# A nanobody against the iron transport protein FeoA

## The starting design and its pose

The target was FeoA, a protein of the Fe2+ transport system, from Gammaproteobacteria. Every structure and every effect described here was computed, not measured.

Target sequence: MTQTASLWNVTKGGKATVQSFVGISAIYLQRMREIGIDVGAEIICVNRPPFSAPRQFQICDGVFSLDKSIASSIQVSYA

Starting nanobody: QVQLQESGGGLVQPGGSLRLSCAASGSISDDYQGGWYRQAPGKQREPVAISLSEDIAEYAEPVKGRFTISRDNAQNKVYLQMNSLKPEDTAVYYCWLYDTDAFKISWGQGTQVTVSS

This is the structural model for those sequences.
């Protein structure tokens, strides 16, 4: 049984693997896939600015900022 | 590619008001977040305010009740209304915008605000 959590809640330095998506539009899902976010992708939380501002994640060779709504739609498991 | 330009800074007396403007050039989504940081001489850059949506904003404690962030989506601008200014508000103010289409944050070049009698 795989324990899942929201990508939004991954701590700085944390590494997680995408398990599923919840409550996301097809348009945003396609955009996430274009930057490498899909089931099985590994993501590292790089930075968590204050005020619930977009948090930074390393996906493949890129670093991207994901807002709370988008990052909360991504369910992950810890590696 | 989004570029940001701040304006509206200047010299003002304590108790005065200024309105900062941040204009975005280029293409951005209608579903963006934006905010302001500031950096006083000899201090680290600190957050001031963030507009998370049209209806939701958050403010740093020292500016609550005095500063108001707003946005004009038709003109791709974010504003910071600064009232009851104090000498400790003296800083360079930087705007930033988050574009959900690119999943990137863009920063402005900064505008100087000086509060002095």
């Amino acid at each position: 049984m795989t324990q899942t959590a929201s990508l939004w809640n991954v701590t700085k330095g944390g590494k997680a693997t995408v398990q599923s998506f919840v409550g996301i539009s097809a348009i945003y899902l396609q955009r996430m896939r274009e930057i490498g976010i899909d089931v099985g992708a590994e993501i590292i939380c790089v930075n968590r600015p204050p005020f619930s501002a977009p948090r930074q994640f390393q996906i493949c060779d890129g670093v991207f900022s994901l807002d709370k709504s988008i990052a909360s739609s991504i369910q992950v498991s810890y590696a | 590619q989004v570029q940001l330009q701040e304006s509206g800074g200047g010299l003002v007396q304590p108790g005065g008001s200024l309105r900062l403007s941040c204009a975005a050039s280029g293409s951005i989504s209608d579903d963006y977040q934006g905010g302001w940081y500031r950096q006083a001489p000899g201090k680290q850059r600190e957050p001031v305010a963030i507009s998370l949506s049209e209806d939701i904003a958050e403010y740093a404690e020292p500016v609550k009740g005095r500063f108001t962030i707003s946005r004009d989506n038709a003109q791709n601008k974010v504003y910071l209304q600064m009232n009851s200014l104090k000498p400790e508000d003296t800083a360079v103010y930087y705007c930033w915008l988050y574009d959900t289409d690119a999943f990137k944050i863009s920063w402005g070049q900064g505008t100087q605000v000086t509060v002095s009698s």

Residues are numbered sequentially along each chain, with no antibody numbering scheme.

The nanobody's CDR3 lay along the target strand V63 to L66 and reached the neighboring helices around Y28, R31 and I70. CDR2 and framework residue P47 met the target loop running from P50 to P54, while Q33 of CDR1 rested on that loop's P54. Each round mutated the incumbent, meaning the best design up to that point, and was compared with it.

## CDR3 along the strand and helices

Round 1 introduced Y59W/Y98W/D101W. Binder Y59 had grazed target F51. Y98 had lain against target P54, S65, L66 and D67, hydrogen bonding to the backbone of S65 and D67, and D101 had formed a salt bridge with target R31. Predicted affinity fell. W59 still only grazed F51, while W98 reached I70 but lost the bond to D67, and W101 reached target I27 but gave up the salt bridge. The added bulk apparently did not repay the lost polar contacts.

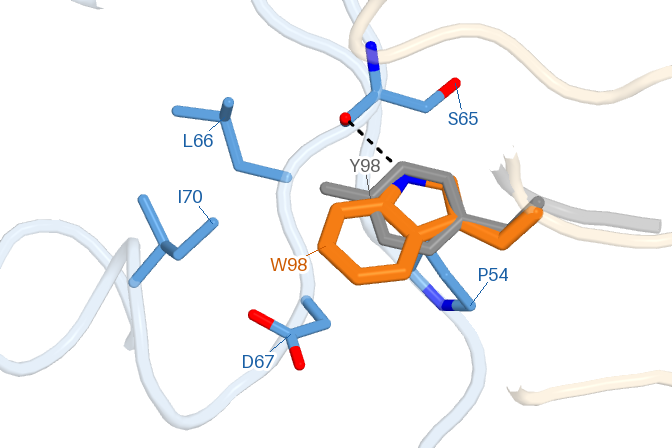
Y98W beside target P54, S65, L66, D67 and I70, with the old side chain gray, the new one orange and target residues blue. In every panel, a dashed line is a polar contact in that particular model; the text goes by what most predictions agree on, which may be fewer bonds.

Round 2 changed the same binder residues, which faced target F51, the strand and R31, with Y59T/Y98R/D101L. Predicted affinity decreased sharply, and no reliable pose emerged. Losing both a flat aromatic ring and an acidic partner for R31 may have been too much, though the mutations cannot be judged separately.

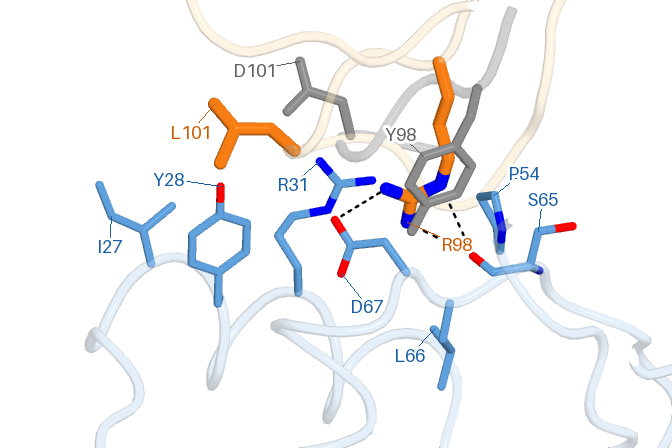
Y98R and D101L with target I27, Y28, R31, P54 and S65 to D67.

In round 3, Q33V/D101E/I105P altered two residues that rested on target P54, with I105 also touching S65, along with the aspartate paired with R31. The variant was less likely to bind, by the model. E101 kept the salt bridge but not the backbone hydrogen bond to R31, and V33 and P105 barely reached the target. Thinner packing around P54 was a plausible cause.

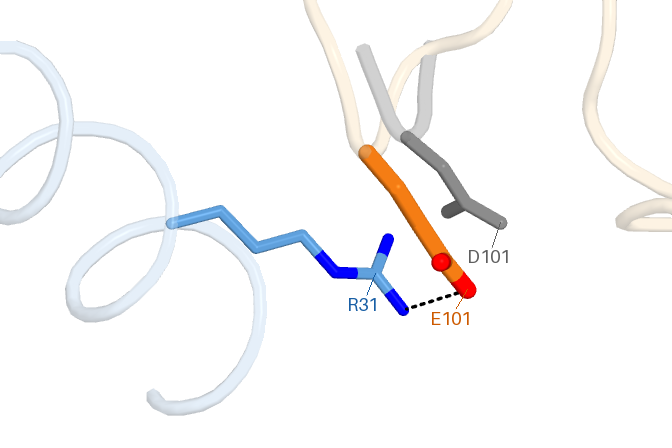
D101E next to target R31.

Round 4 tested F103I alone. The phenylalanine had nestled among target R31, M32, I35, F64, L66 and I70, its backbone hydrogen bonded to that of S65. The mutation was computed to be highly unfavorable, and the model could not place the binder with confidence. Isoleucine is hydrophobic too, but its shorter, branched shape probably could not fill this pocket.

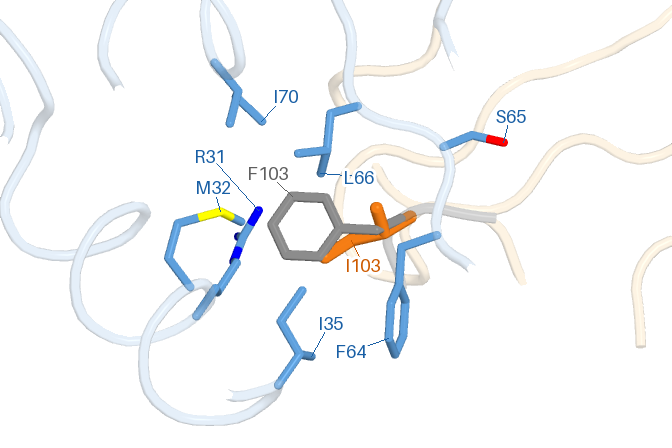
F103I among target R31, M32, I35, F64, S65, L66 and I70.

## The rim of the site and the CDR2 face

D31G, in round 5, removed a CDR1 side chain that only brushed target Y28. Predicted affinity was essentially unchanged, and the incumbent stayed. G31 made no stable contact, and binder F103 lost its touch on target M32. The aspartate seemed to contribute little.

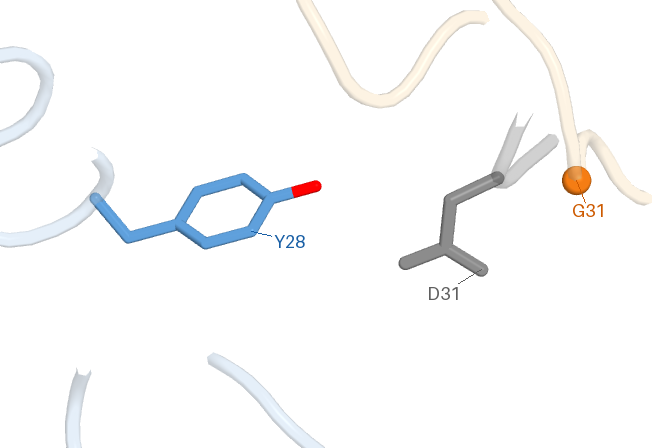
D31G near target Y28.

Round 6 combined I50L/E58L/K104R. Binder I50 had packed against target F51 and A53, and E58 against F51, while K104 had lain on target F64 and hydrogen bonded to the backbone of V63. Predicted affinity dropped steeply, leaving no trustworthy pose. Reshaping both partners of F51 may have spoiled its fit, although K104R could have contributed.

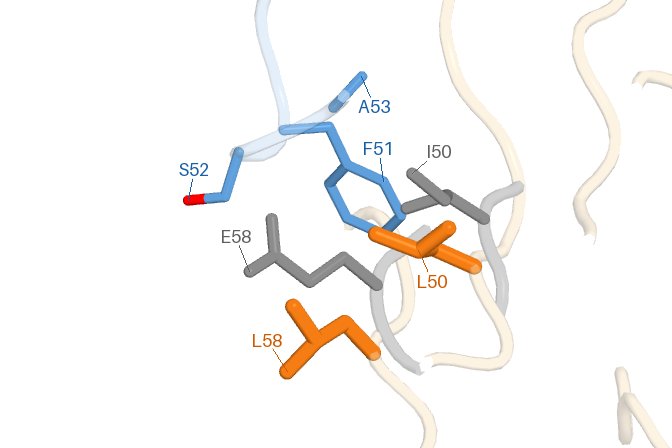
I50L and E58L beside target F51, S52 and A53.

## Polar contacts of CDR3

Round 7 made D101G, removing the side chain that formed the salt bridge with target R31. By the model, the variant was about as likely to bind as the incumbent, and it was not kept. G101 hardly touched R31. The bridge therefore looked dispensable, perhaps because exposed charges are already well solvated by water. This also made its loss a less likely explanation for rounds 1 and 2.

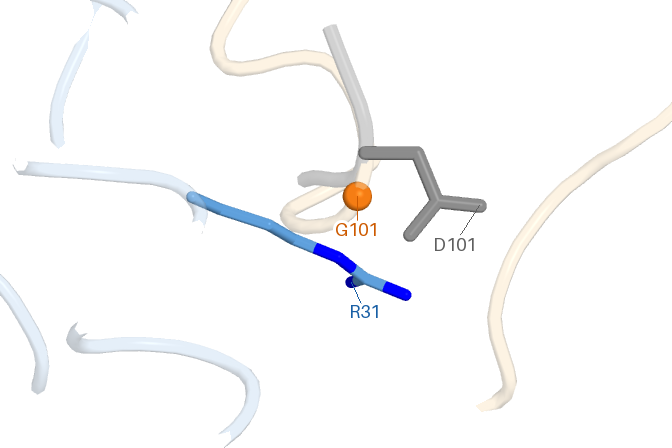
D101G next to target R31.

Y98F, in round 8, deleted just the hydroxyl from the tyrosine that bonded to the backbone of target S65 and D67. Predicted affinity decreased. F98 retained the packing against P54, S65, L66 and D67 but made no hydrogen bonds. This isolated the value of the hydroxyl, which presumably satisfied backbone groups that the ring shielded from water.

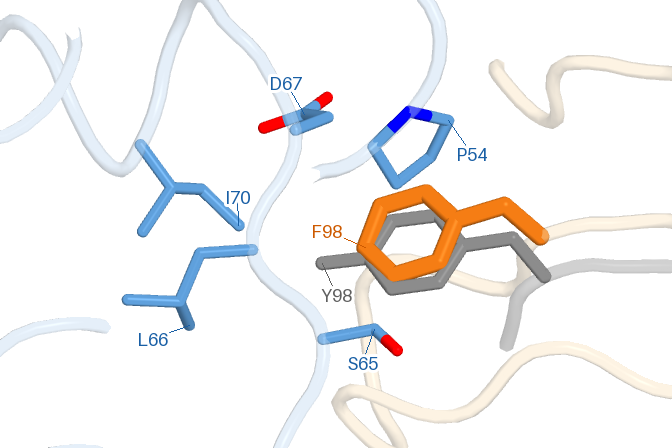
Y98F with target P54, S65, L66, D67 and I70.

## Around the target loop and the adjoining strand

Round 9 brought I50G/E58D/I105L. Binder I50 and E58 had both contacted target F51, and I105 had covered target P54 and S65. The combination was computed to be strongly unfavorable, with no dependable pose. Deleting one side chain and shortening another could have left F51 poorly supported, but no single mutation was shown to be responsible.

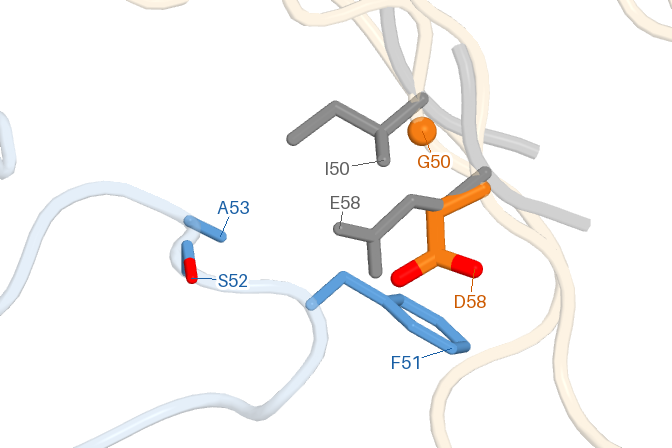
E58D and I50G beside target F51, S52 and A53.

Round 10 tried A57T/K104R/I105T. Binder A57 had no steady contact, K104 met target V63 and F64, and I105 met P54 and S65. Predicted affinity held level, so the incumbent remained. T57 stayed clear of the target and R104 merely brushed S65, while T105 hydrogen bonded to S65. That bond may have offset the lost contacts. The tolerance of K104R here pointed toward the CDR2 mutations as the trouble in round 6.

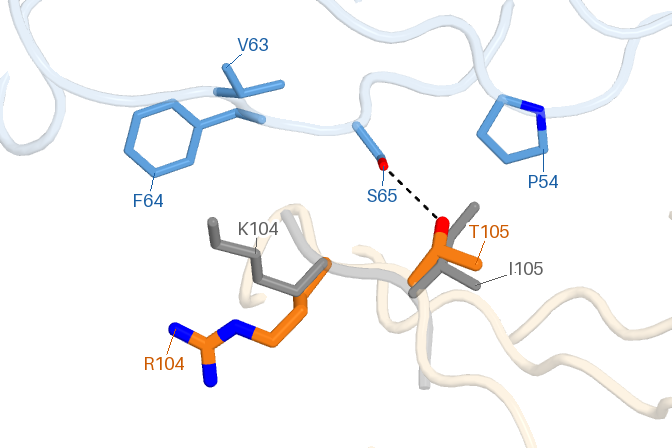
I105T and K104R with target P54, V63, F64 and S65.

In round 11 the mutations were L52W/E58D/A102M. Binder L52 had rested on target S52 and E58 on F51, and A102 had skimmed F64. The variant was far less likely to bind, by the model, which found no convincing pose. The larger side chains may have crowded the interface, or the shorter D58 may have withdrawn support from F51.

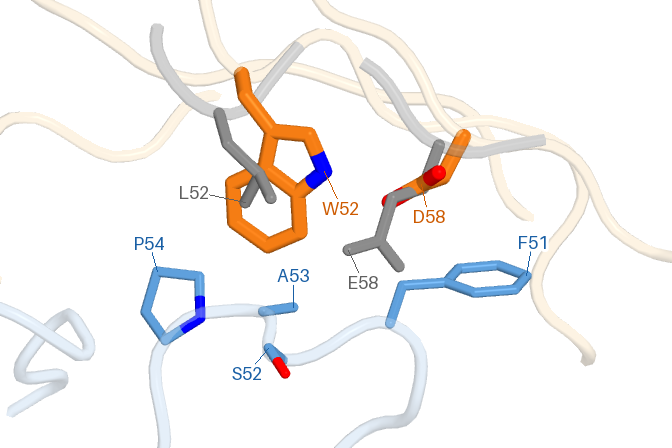
L52W and E58D along target F51 to P54.

Round 12 changed only the leucine resting on target S52, with L52Y. Predicted affinity rose, and this variant became the incumbent. Y52 kept the packing and added a hydrogen bond to the backbone of S52. Tyrosine probably suited the spot because it offers both a ring to lie on the loop and a polar group to engage its main chain.

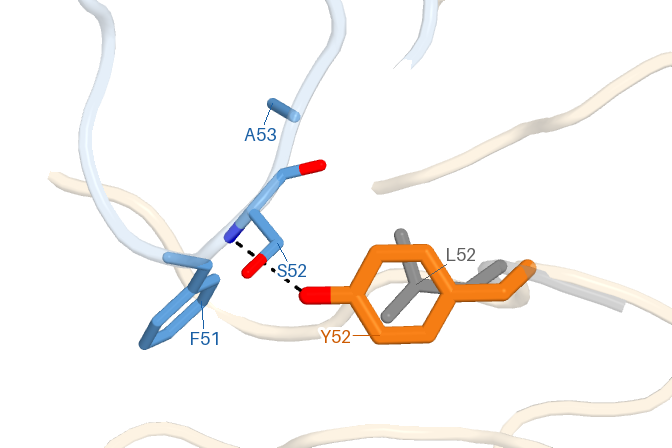
L52Y beside target F51, S52 and A53.

Round 13 applied Y52F/Y98I/A102G. Binder Y52 had bonded to target S52, Y98 to S65 and D67, and A102 had lightly touched F64. A large fall in predicted affinity followed, and the pose became uncertain. Both tyrosine hydroxyls were gone, along with the ring at position 98, which likely removed too much anchoring at once.

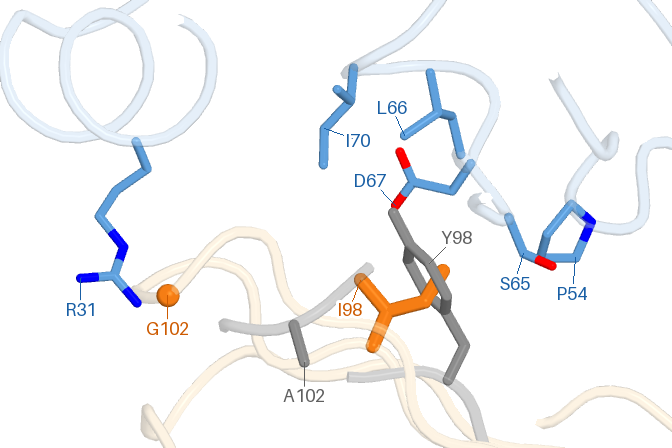
Y98I and A102G with target R31, P54, S65 to D67 and I70.

## The patch around target D67 and the CDR1 edge

Round 14 introduced Q33H/I56R/T100R. In the incumbent, Q33 barely reached target P54 and D67, I56 had no lasting contact, and T100 packed against target Y28 and I70. Predicted affinity increased, and all three mutations were carried forward. R100 kept those neighbors and added a salt bridge to target D67 and a hydrogen bond to S69. H33 packed against P54 and D67, while R56 stayed off the target. Binder D101 and F103 gained contacts with Y28 as binder D31 lost a hydrogen bond to it. Arginine's long chain and positive tip looked well matched to this partly hydrophobic, partly acidic patch, but its share of the gain was not isolated.

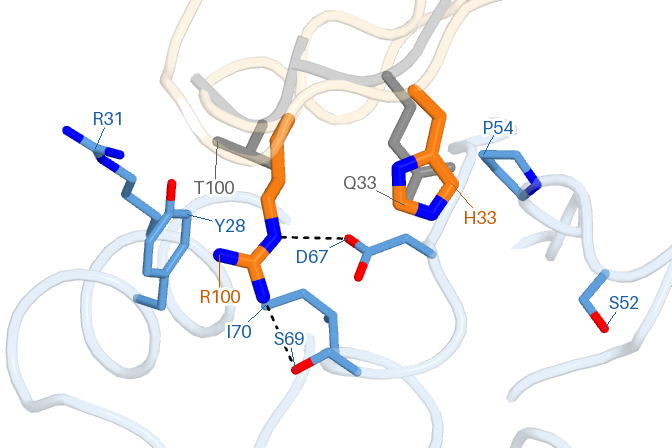
T100R and Q33H with target Y28, R31, S52, P54, D67, S69 and I70.

Y98S/R100N/A102G, in round 15, shortened both CDR3 side chains that bonded to target D67, as well as the alanine near F64. The set was computed to be very unfavorable and gave no credible pose. Serine keeps a hydroxyl but lacks tyrosine's reach, and asparagine cannot form a salt bridge, so the hold on D67 was probably lost.

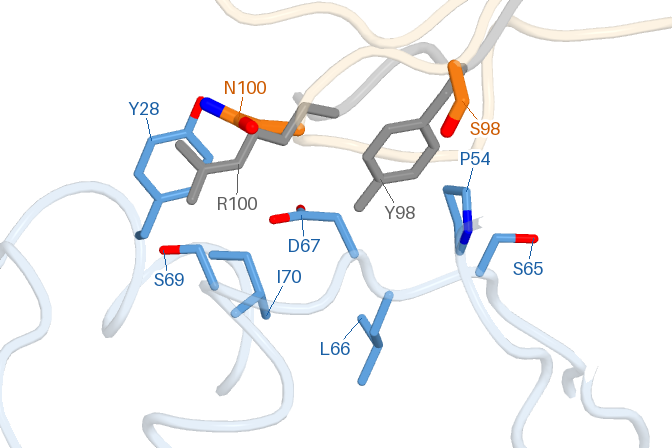
R100N and Y98S laid onto the earlier design's pose, with target Y28, P54, S65 to D67, S69 and I70.

Round 16 made D30S at a CDR1 position with no steady target contact. Predicted affinity scarcely moved, and the incumbent was retained. S30 also stayed away from the target, consistent with a position outside the interface.

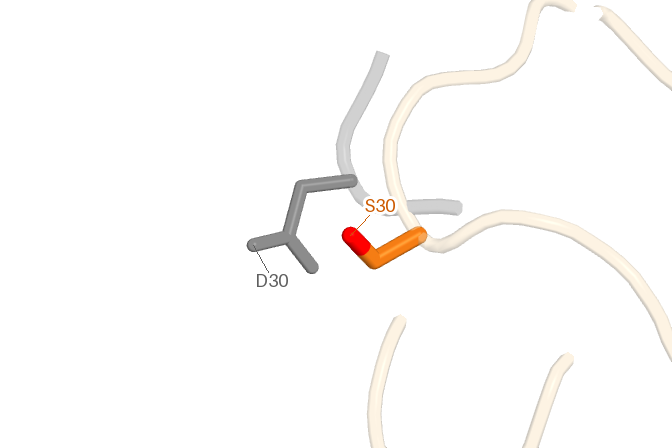
D30S, with no target residue close enough to be drawn.

## The helix pocket and the residues nearby

Round 17 combined Y59S/Y98D/F103L. Binder Y59 had grazed target F51, Y98 had bonded to S65 and D67, and F103 had filled the pocket between helices and strand. Predicted affinity fell heavily, and the model settled on no pose. Both central rings were removed, and an acid at position 98 may also have been repelled by target D67.

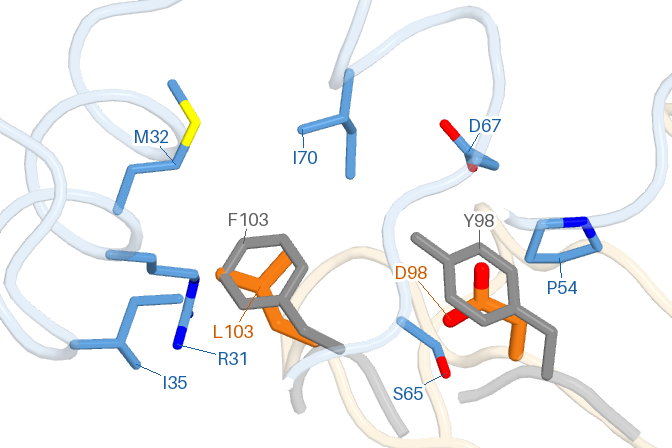
F103L and Y98D with target R31, M32, I35, P54, S65, D67 and I70.

Round 18 tested F103N, replacing the ring enclosed by target Y28, R31, M32, I35, F64, L66 and I70. The model made this variant much less likely to bind. N103 kept the backbone bond to S65 and touched F64 and L66, but lost the helices altogether. Binder H33 and Y98 also lost contacts with target D67, and K104 its bond to V63. As with isoleucine, a smaller side chain seemed unable to fill the pocket, and here the wider interface loosened too.

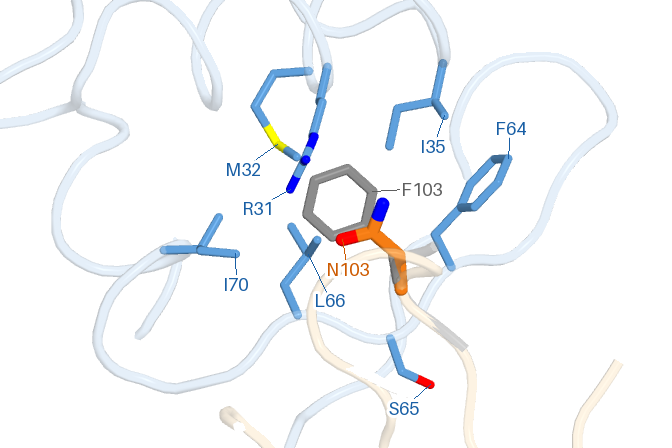
F103N among target R31, M32, I35, F64, S65, L66 and I70.

Round 19 brought D30S/D31I/A102T. Neither binder aspartate had a steady contact, and A102 only skimmed target F64. The combination was computed to be favorable and became the incumbent. S30 and I31 stayed off the target, and T102 still only skimmed F64. Elsewhere, binder Y32 came to pack against target D67, while H33 lost that contact and F103 lost target Y28. These contacts did not clearly explain the gain. Removing acidic residues may have eased CDR1's approach to D67, although D30S alone had made no difference.

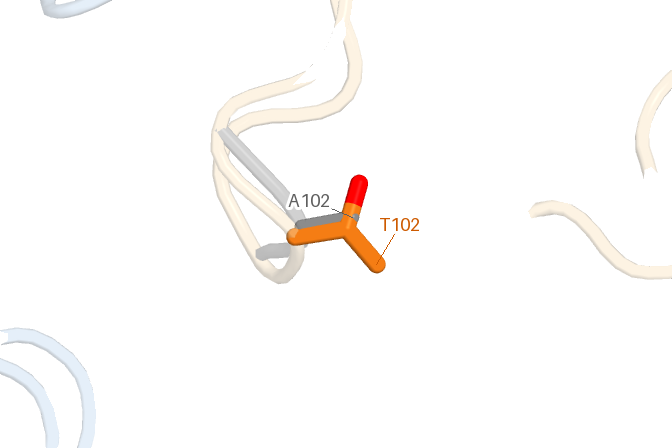
A102T, with no target residue close enough to be drawn.

## The resulting design

The best design overall came from round 19 and carried D30S/D31I/Q33H/L52Y/I56R/T100R/A102T. Its predicted affinity was far higher than that of the starting nanobody, and its interface was modelled with confidence.

Final nanobody: QVQLQESGGGLVQPGGSLRLSCAASGSISSIYHGGWYRQAPGKQREPVAISYSEDRAEYAEPVKGRFTISRDNAQNKVYLQMNSLKPEDTAVYYCWLYDRDTFKISWGQGTQVTVSS

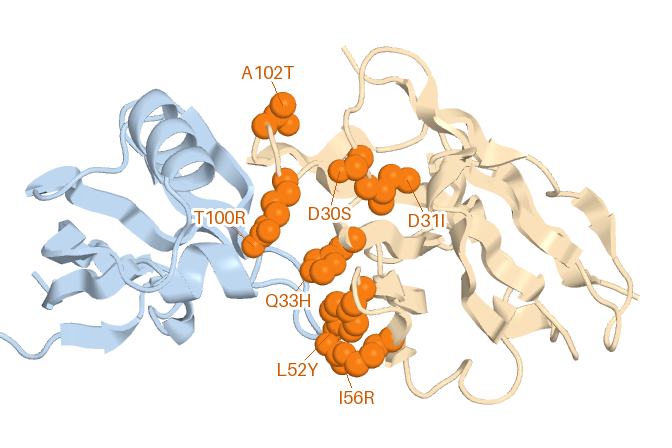
The final complex, with the target pale blue, the binder pale orange and the side chains that differ from the start as orange spheres.

## What FeoA wants from a binder

The predictions favored two aromatic anchors in CDR3. Binder position 103 needed phenylalanine to fill the pocket formed by target M32, I35, F64, L66 and I70. Position 98 needed tyrosine, with its ring against target P54 and L66 and its hydroxyl bonding to the backbone at S65 and D67. Every variant that replaced either anchor had lower predicted affinity.

Around the anchors, the model favored tyrosine at binder position 52, bonded to the backbone of target S52. Arginine at 100 and histidine at 33 were favored as part of a set, with the arginine pairing with target D67. Binder I50 and E58 were best left against target F51, though they were only changed in combinations. Positions 30, 31 and 101 were more forgiving, and even the salt bridge to target R31 could be spared.

The changes to avoid, by these predictions, were smaller or polar side chains in the helix pocket, loss of the hydroxyl at binder position 98, and trimming or reshaping the side chains that supported target F51.